# Comparing minibinder variants against CpxR

The target is the DNA-binding transcriptional regulator CpxR from Syntrophoarchaeum.

Target sequence (possibly a single domain): MAVDDDPRIREVLEMLFKMEGIDIAVASGGEEAIKIIEKEGENIDLLLLDIMMPRMNGWGVVKALKEKGLTDKLLITMLTAKGDPGDEAAGLDEYVFDYITKPFDPDELVVRVKDFLEIMDAAK

Starting binder: PITDAQQVELVRLARVVRKRIRRMLRELEGLVGGREMDRLRHAGIAYALAVVRRRRAELERAN

The two are predicted to dock like this:
């Protein structure tokens, strides 16, 4: 699953991962992402989560998922830009698997996503 | 097959291993060349996968 408020980024990620045979769901913001994760549960292995989003930032999403007990079977990867806020609530970093700096190389992103999905396949 | 609780353990193990590797990579940033940093990043992911696979095999044998 990928969460980004920019519709062009969502369209690029959908197209990119569809070409690679990777099943992807997208959300435009934190509230939509949480609703989809609550509904889909264990069908979502990996979350690509933008930090800077209106209304609810990426750390707000991590906090909500933790409070709902939805992090136990989920690899969370934060998409960061230089100057993005860090882990503002004590210890949310422990629920995050990786950080990827924007702008990202599409080929490198695909490789990392495939590697992370392989880790989840090994954990299932 | 593994249980749901064992799956949760394996995911937590992956996060712990990745966190330690990310910390090591941050400590090395600027001290080694960019090409060597790229190699270390790739090796770190491969190591995390190997650790998870080994632990899974142990859990399956214990079940």
């Amino acid at each position: 699953m990928a969460v980004d408020d920019d519709p062009r980024i969502r369209e690029v990620l959908e197209m990119l991962f569809k070409m690679e045979g990777i099943d992807i769901a997208v959300a435009s913001g934190g509230e939509e992402a949480i609703k989809i994760i609550e509904k889909e549960g264990e069908n979502i292995d990996l979350l690509l989560l933008d930090i800077m989003m209106p209304r609810m930032n990426g750390w707000g999403v991590v906090k909500a998922l933790k409070e709902k007990g939805l992090t136990d079977k989920l690899l969370i990867t934060m998409l960061t830009a230089k100057g993005d806020p860090g882990d503002e609530a004590a210890g949310l970093d422990e629920y995050v698997f990786d950080y990827i700096t924007k702008p990202f190389d599409p080929d490198e992103l695909v490789v990392r996503v495939k590697d992370f999905l392989e880790i989840m396949d090994a954990a299932k | 097959p593994i249980t749901d609780a064992q799956q949760v353990e394996l995911v937590r193990l992956a996060r712990v291993v990745r966190k330690r590797i990310r910390r090591m990579l941050r400590e090395l940033e600027g001290l080694v060349g960019g090409r060597e940093m790229d190699r270390l990043r790739h090796a770190g992911i491969a190591y995390a996968l190997a650790v998870v696979r080994r632990r899974r095999a142990e859990l399956e044998r214990a079940n």

All structures and outcomes here come from computation, not from measurements of binding.

## D38R+I45L

Problem: How does D38R+I45L affect the starting binder?

Solution: It is predicted to improve binding and becomes the incumbent, the design to beat. On binder helix 2, L45 keeps isoleucine's contacts with target D115 and F116 and adds F97, while R38 grazes target E108. Better packing or a more suitable charge could be responsible.

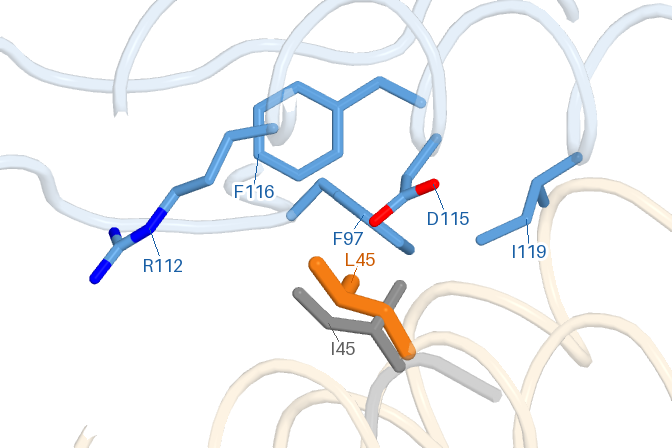
I45L near target F97, D115 and F116, with the old side chain gray, the new orange and target residues blue. Here and below, any dashes link polar atoms that lie close in one sampled model; the description keeps to bonds found in a majority of the models.

## A14R

Problem: What does A14R do on helix 1?

Solution: It is computed to be strongly unfavorable. Binder A14 lightly touches target F97 and I119, and the variant cannot be placed reliably. Arginine may simply be too large here.

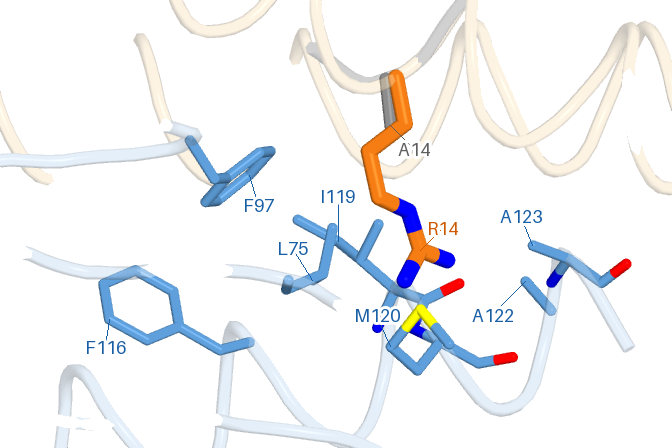
A14R overlaid on the incumbent's pose, near target F97 and I119.

## V11K

Problem: How does V11K fare on helix 1?

Solution: The change is predicted to impair binding. Valine rests against target K73 and M120; lysine keeps M120 and forms a salt bridge with target E42. Binder positions 4, 7 and 11 all lose contacts with K73, which may outweigh that gain.

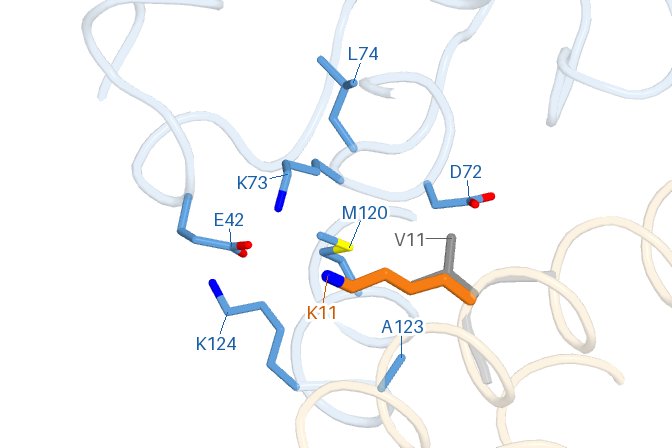
V11K near target E42, K73 and M120.

## R53F

Problem: What follows from R53F on helix 2?

Solution: Predicted binding weakens. Arginine brushes target E118 and A122, phenylalanine only A122. Such light contacts explain little, though positive charge near E118 may help.

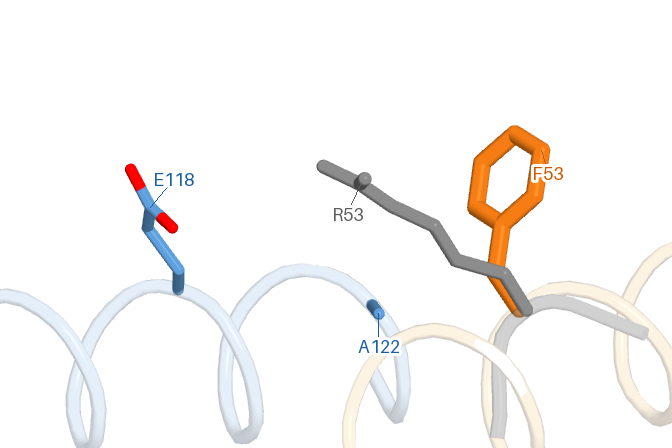
R53F beside target E118 and A122.

## A46Q

Problem: How does A46Q on helix 2 compare with the incumbent?

Solution: It is computed to be favorable and is carried forward. Alanine has no consistent partner, whereas the longer glutamine hydrogen-bonds to target D115, a plausible source of the gain. Binder R38 and L45 also settle against target E108 and R112, respectively.

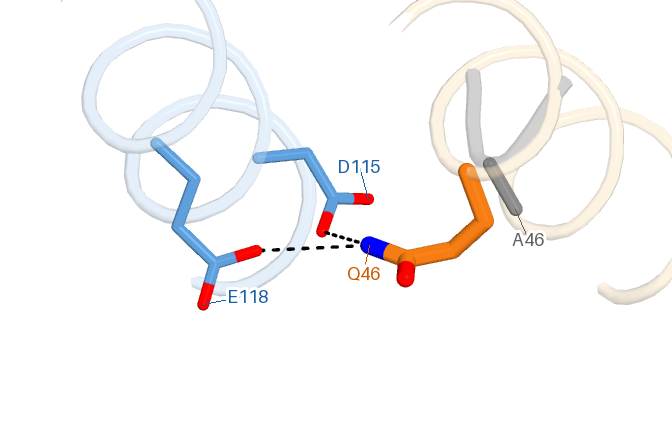
A46Q beside target D115 and E118.

## V8Y+L45F

Problem: What happens when V8Y+L45F adds an aromatic ring to each helix?

Solution: The pair is predicted to impair binding. Binder Y8 keeps target D72 and K73 and adds a hydrogen bond to E42. Binder F45 trades target F97, R112 and F116 for E118 and I119, while binder H42 and Q46 lose their hydrogen bonds to target D115. The ring at 45 may fit poorly, but neither change is tested alone.

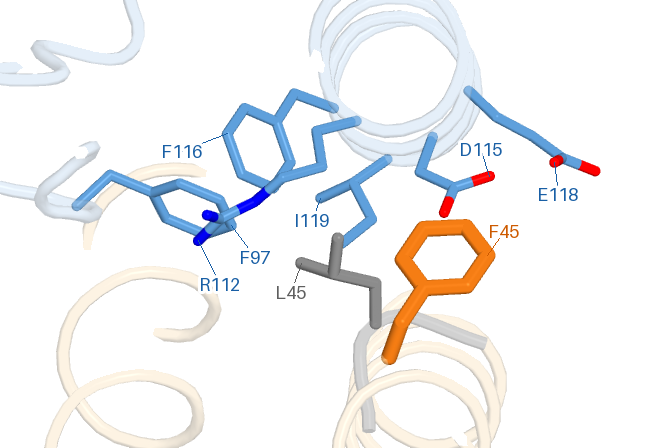
L45F among target F97, D115, F116 and I119.

## V8A+R38E

Problem: What is the effect of V8A+R38E?

Solution: Predicted binding is essentially unchanged, so the incumbent stays. Binder A8 keeps target D72 but loses K73. Binder E38 still touches target E108 despite their like charges, suggesting a tolerant position.

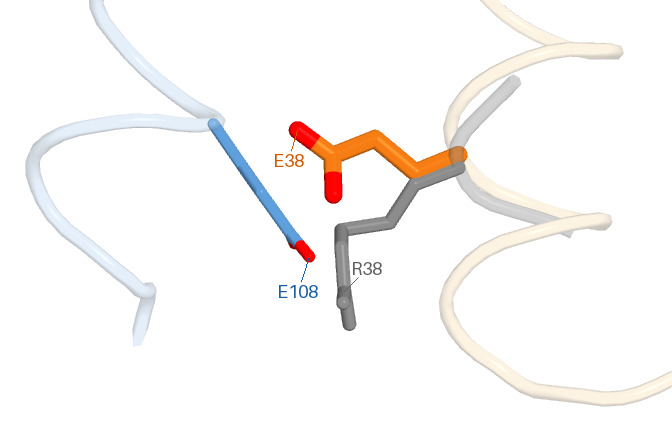
R38E beside target E108.

## R15M+L45R

Problem: How does the binder respond to R15M+L45R?

Solution: The variant is computed to be highly unfavorable. On helix 1, M15 lies against target Y95, V96 and F97 but cannot make arginine's hydrogen bonds to the T71 and L74 backbone. Binder R45 gains a salt bridge with target D115, yet loses F97 and sits near positively charged R112. Either change could be costly.

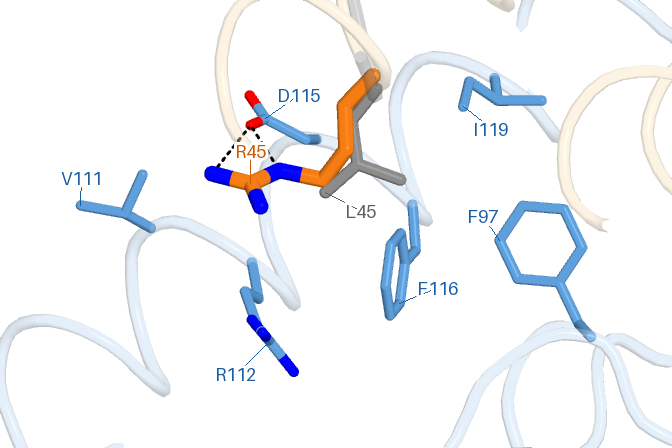
L45R among target F97, R112 and D115.

## R41T

Problem: What does R41T do on helix 2?

Solution: It is predicted to improve binding and joins the incumbent. Arginine forms a salt bridge with target E108 but lies close to target R112, which threonine only skims. Relief of repulsion probably outweighs the lost bridge.

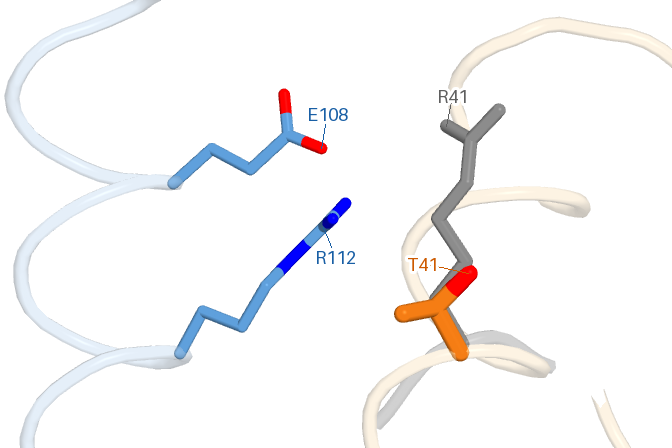
R41T near target E108 and R112.

## R38L

Problem: Does R38L alter predicted binding?

Solution: The computed effect is neutral, and binder R38 stays. Both side chains rest against target E108, so charge here seems to matter little.

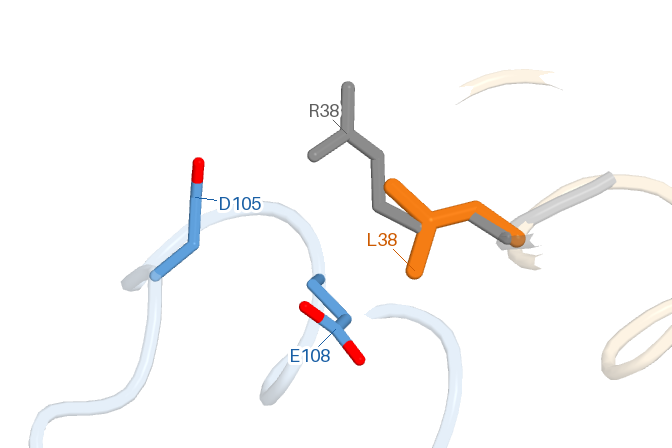
R38L near target D105 and E108.

## Q46R

Problem: How does Q46R compare with the incumbent?

Solution: The two are predicted to bind similarly, and Q46 is retained. In the incumbent, glutamine hydrogen-bonds to both target D115 and E118. Arginine makes salt bridges instead, and binder R53 also pairs with E118. Either kind of polar contact appears adequate.

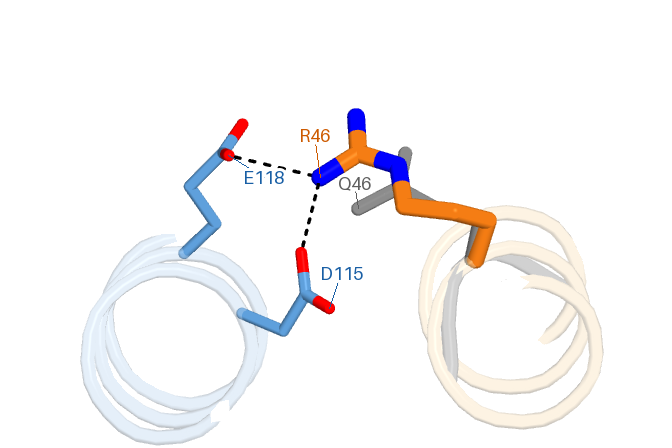
Q46R beside target D115 and E118.

## H42K+L49H

Problem: What comes of H42K+L49H on helix 2?

Solution: This pair is computed to be unfavorable. Binder K42 replaces histidine's hydrogen bond to target D115 with a salt bridge and loses target V111. Binder H49 keeps leucine's partners, target E118 and I119. Binder Q46 loses its hydrogen bonds, suggesting a disturbed polar network, though either change could cause that.

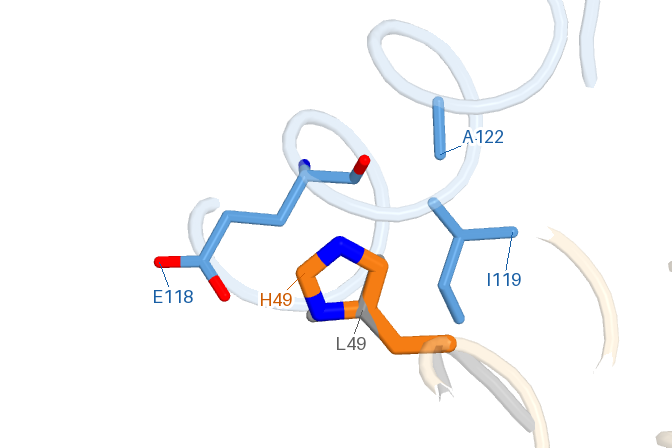
L49H near target E118, I119 and A122.

## L49S

Problem: What happens when L49S introduces a small polar side chain?

Solution: Predicted binding holds about level, and the incumbent stands. Serine keeps target E118 but loses I119. New contacts elsewhere, including binder K19 with target E94 and the D93 backbone, may compensate.

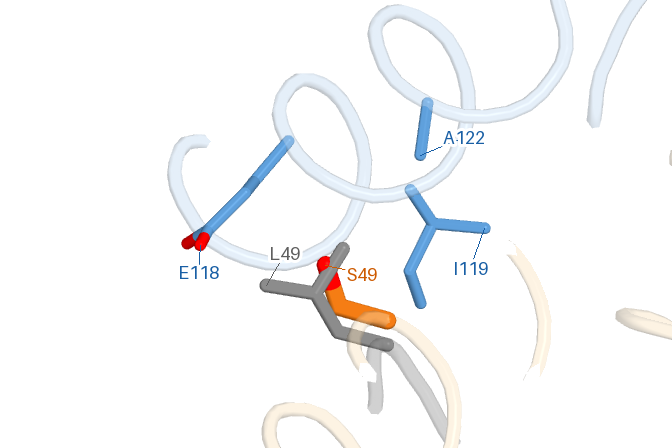
L49S near target E118, I119 and A122.

## A14L+R15E

Problem: How does A14L+R15E fare on helix 1?

Solution: It is predicted to impair binding severely, and no reliable pose emerges. The incumbent's R15 hydrogen-bonds to the backbone of target T71 and E94 and pairs with D72, roles glutamate is ill suited to fill. Leucine may also crowd target F97 and I119; the effects cannot be separated.

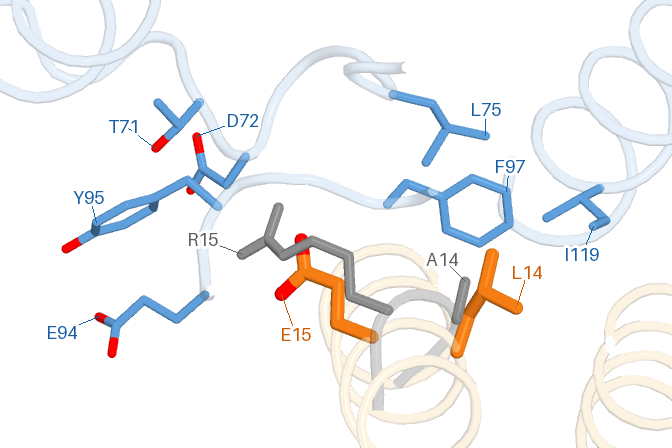
A14L+R15E near target T71, D72, E94, F97 and I119.

## A14D+V52L

Problem: What does A14D+V52L do?

Solution: The computed effect is strongly unfavorable, and the variant's placement is uncertain. Binder D14 might bury a charge near target F97 and I119. On helix 2, leucine might overfill the space where V52 meets target A122 and A123.

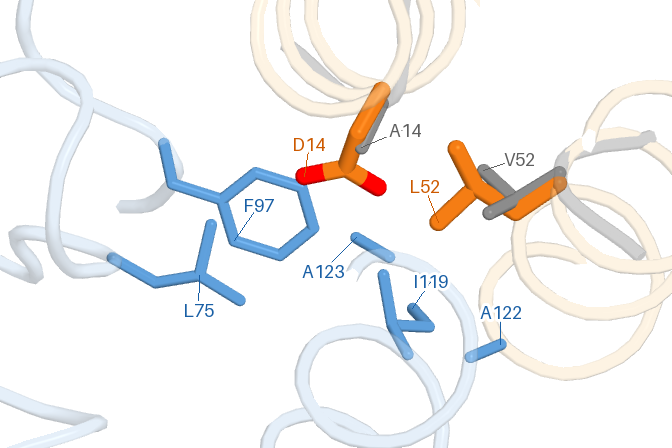
A14D+V52L overlaid on the incumbent's pose, near target F97, I119, A122 and A123.

## L49V+R56A

Problem: What results from shortening two helix 2 side chains with L49V+R56A?

Solution: Predicted binding scarcely moves, and neither change is kept. Binder V49 still meets target E118 and I119, while A56 loses arginine's hydrogen bonds to the backbone of target A122 and K124. A salt bridge from binder R53 to target E118 may offset this.

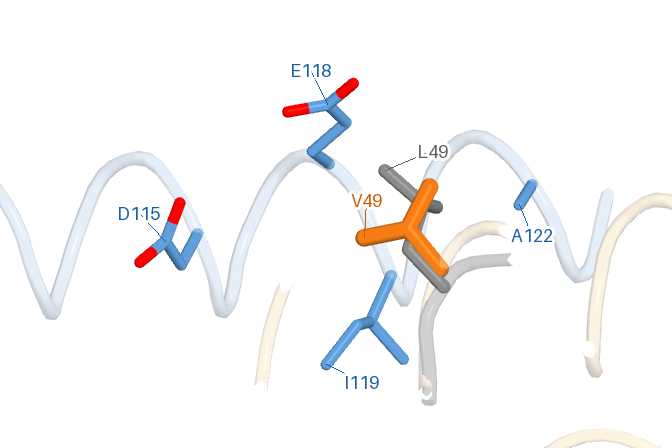
L49V near target E118 and I119.

## What CpxR wants from a binder

The best design overall carries D38R+R41T+I45L+A46Q. It has a confidently modelled interface and is predicted to bind far better than the start.

Final binder: PITDAQQVELVRLARVVRKRIRRMLRELEGLVGGREMRRLTHAGLQYALAVVRRRRAELERAN

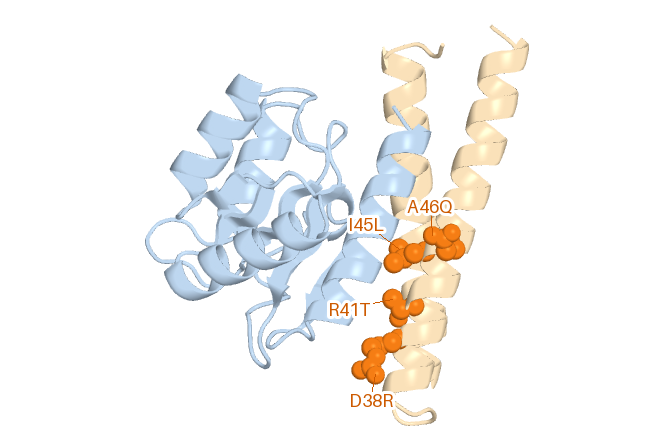
The final complex, with the target pale blue, the binder pale orange and side chains that differ from the start as orange spheres.

On binder helix 1, the predictions favor a compact hydrophobic V11 against target M120, a small A14, and R15 reaching target D72 and nearby backbone. Binder R12, R18, K19 and R22 also pair with acidic target residues, though they are never varied.

On helix 2, they favor leucine at 45 against target F97 and F116, hydrogen-bonding side chains at 42 and 46 facing target D115, uncharged threonine at 41, and arginine over phenylalanine at 53. Binder positions 8, 38, 49 and 56 accept some substitutions.

The predictions argue against bulk or charge at binder position 14, lysine at 11 and arginine at 41. Phenylalanine or arginine at 45 and replacement of R15 also look risky, although that evidence comes from paired changes. A new salt bridge is no guarantee of a predicted gain, so weigh it against neighboring charges and the contacts it displaces.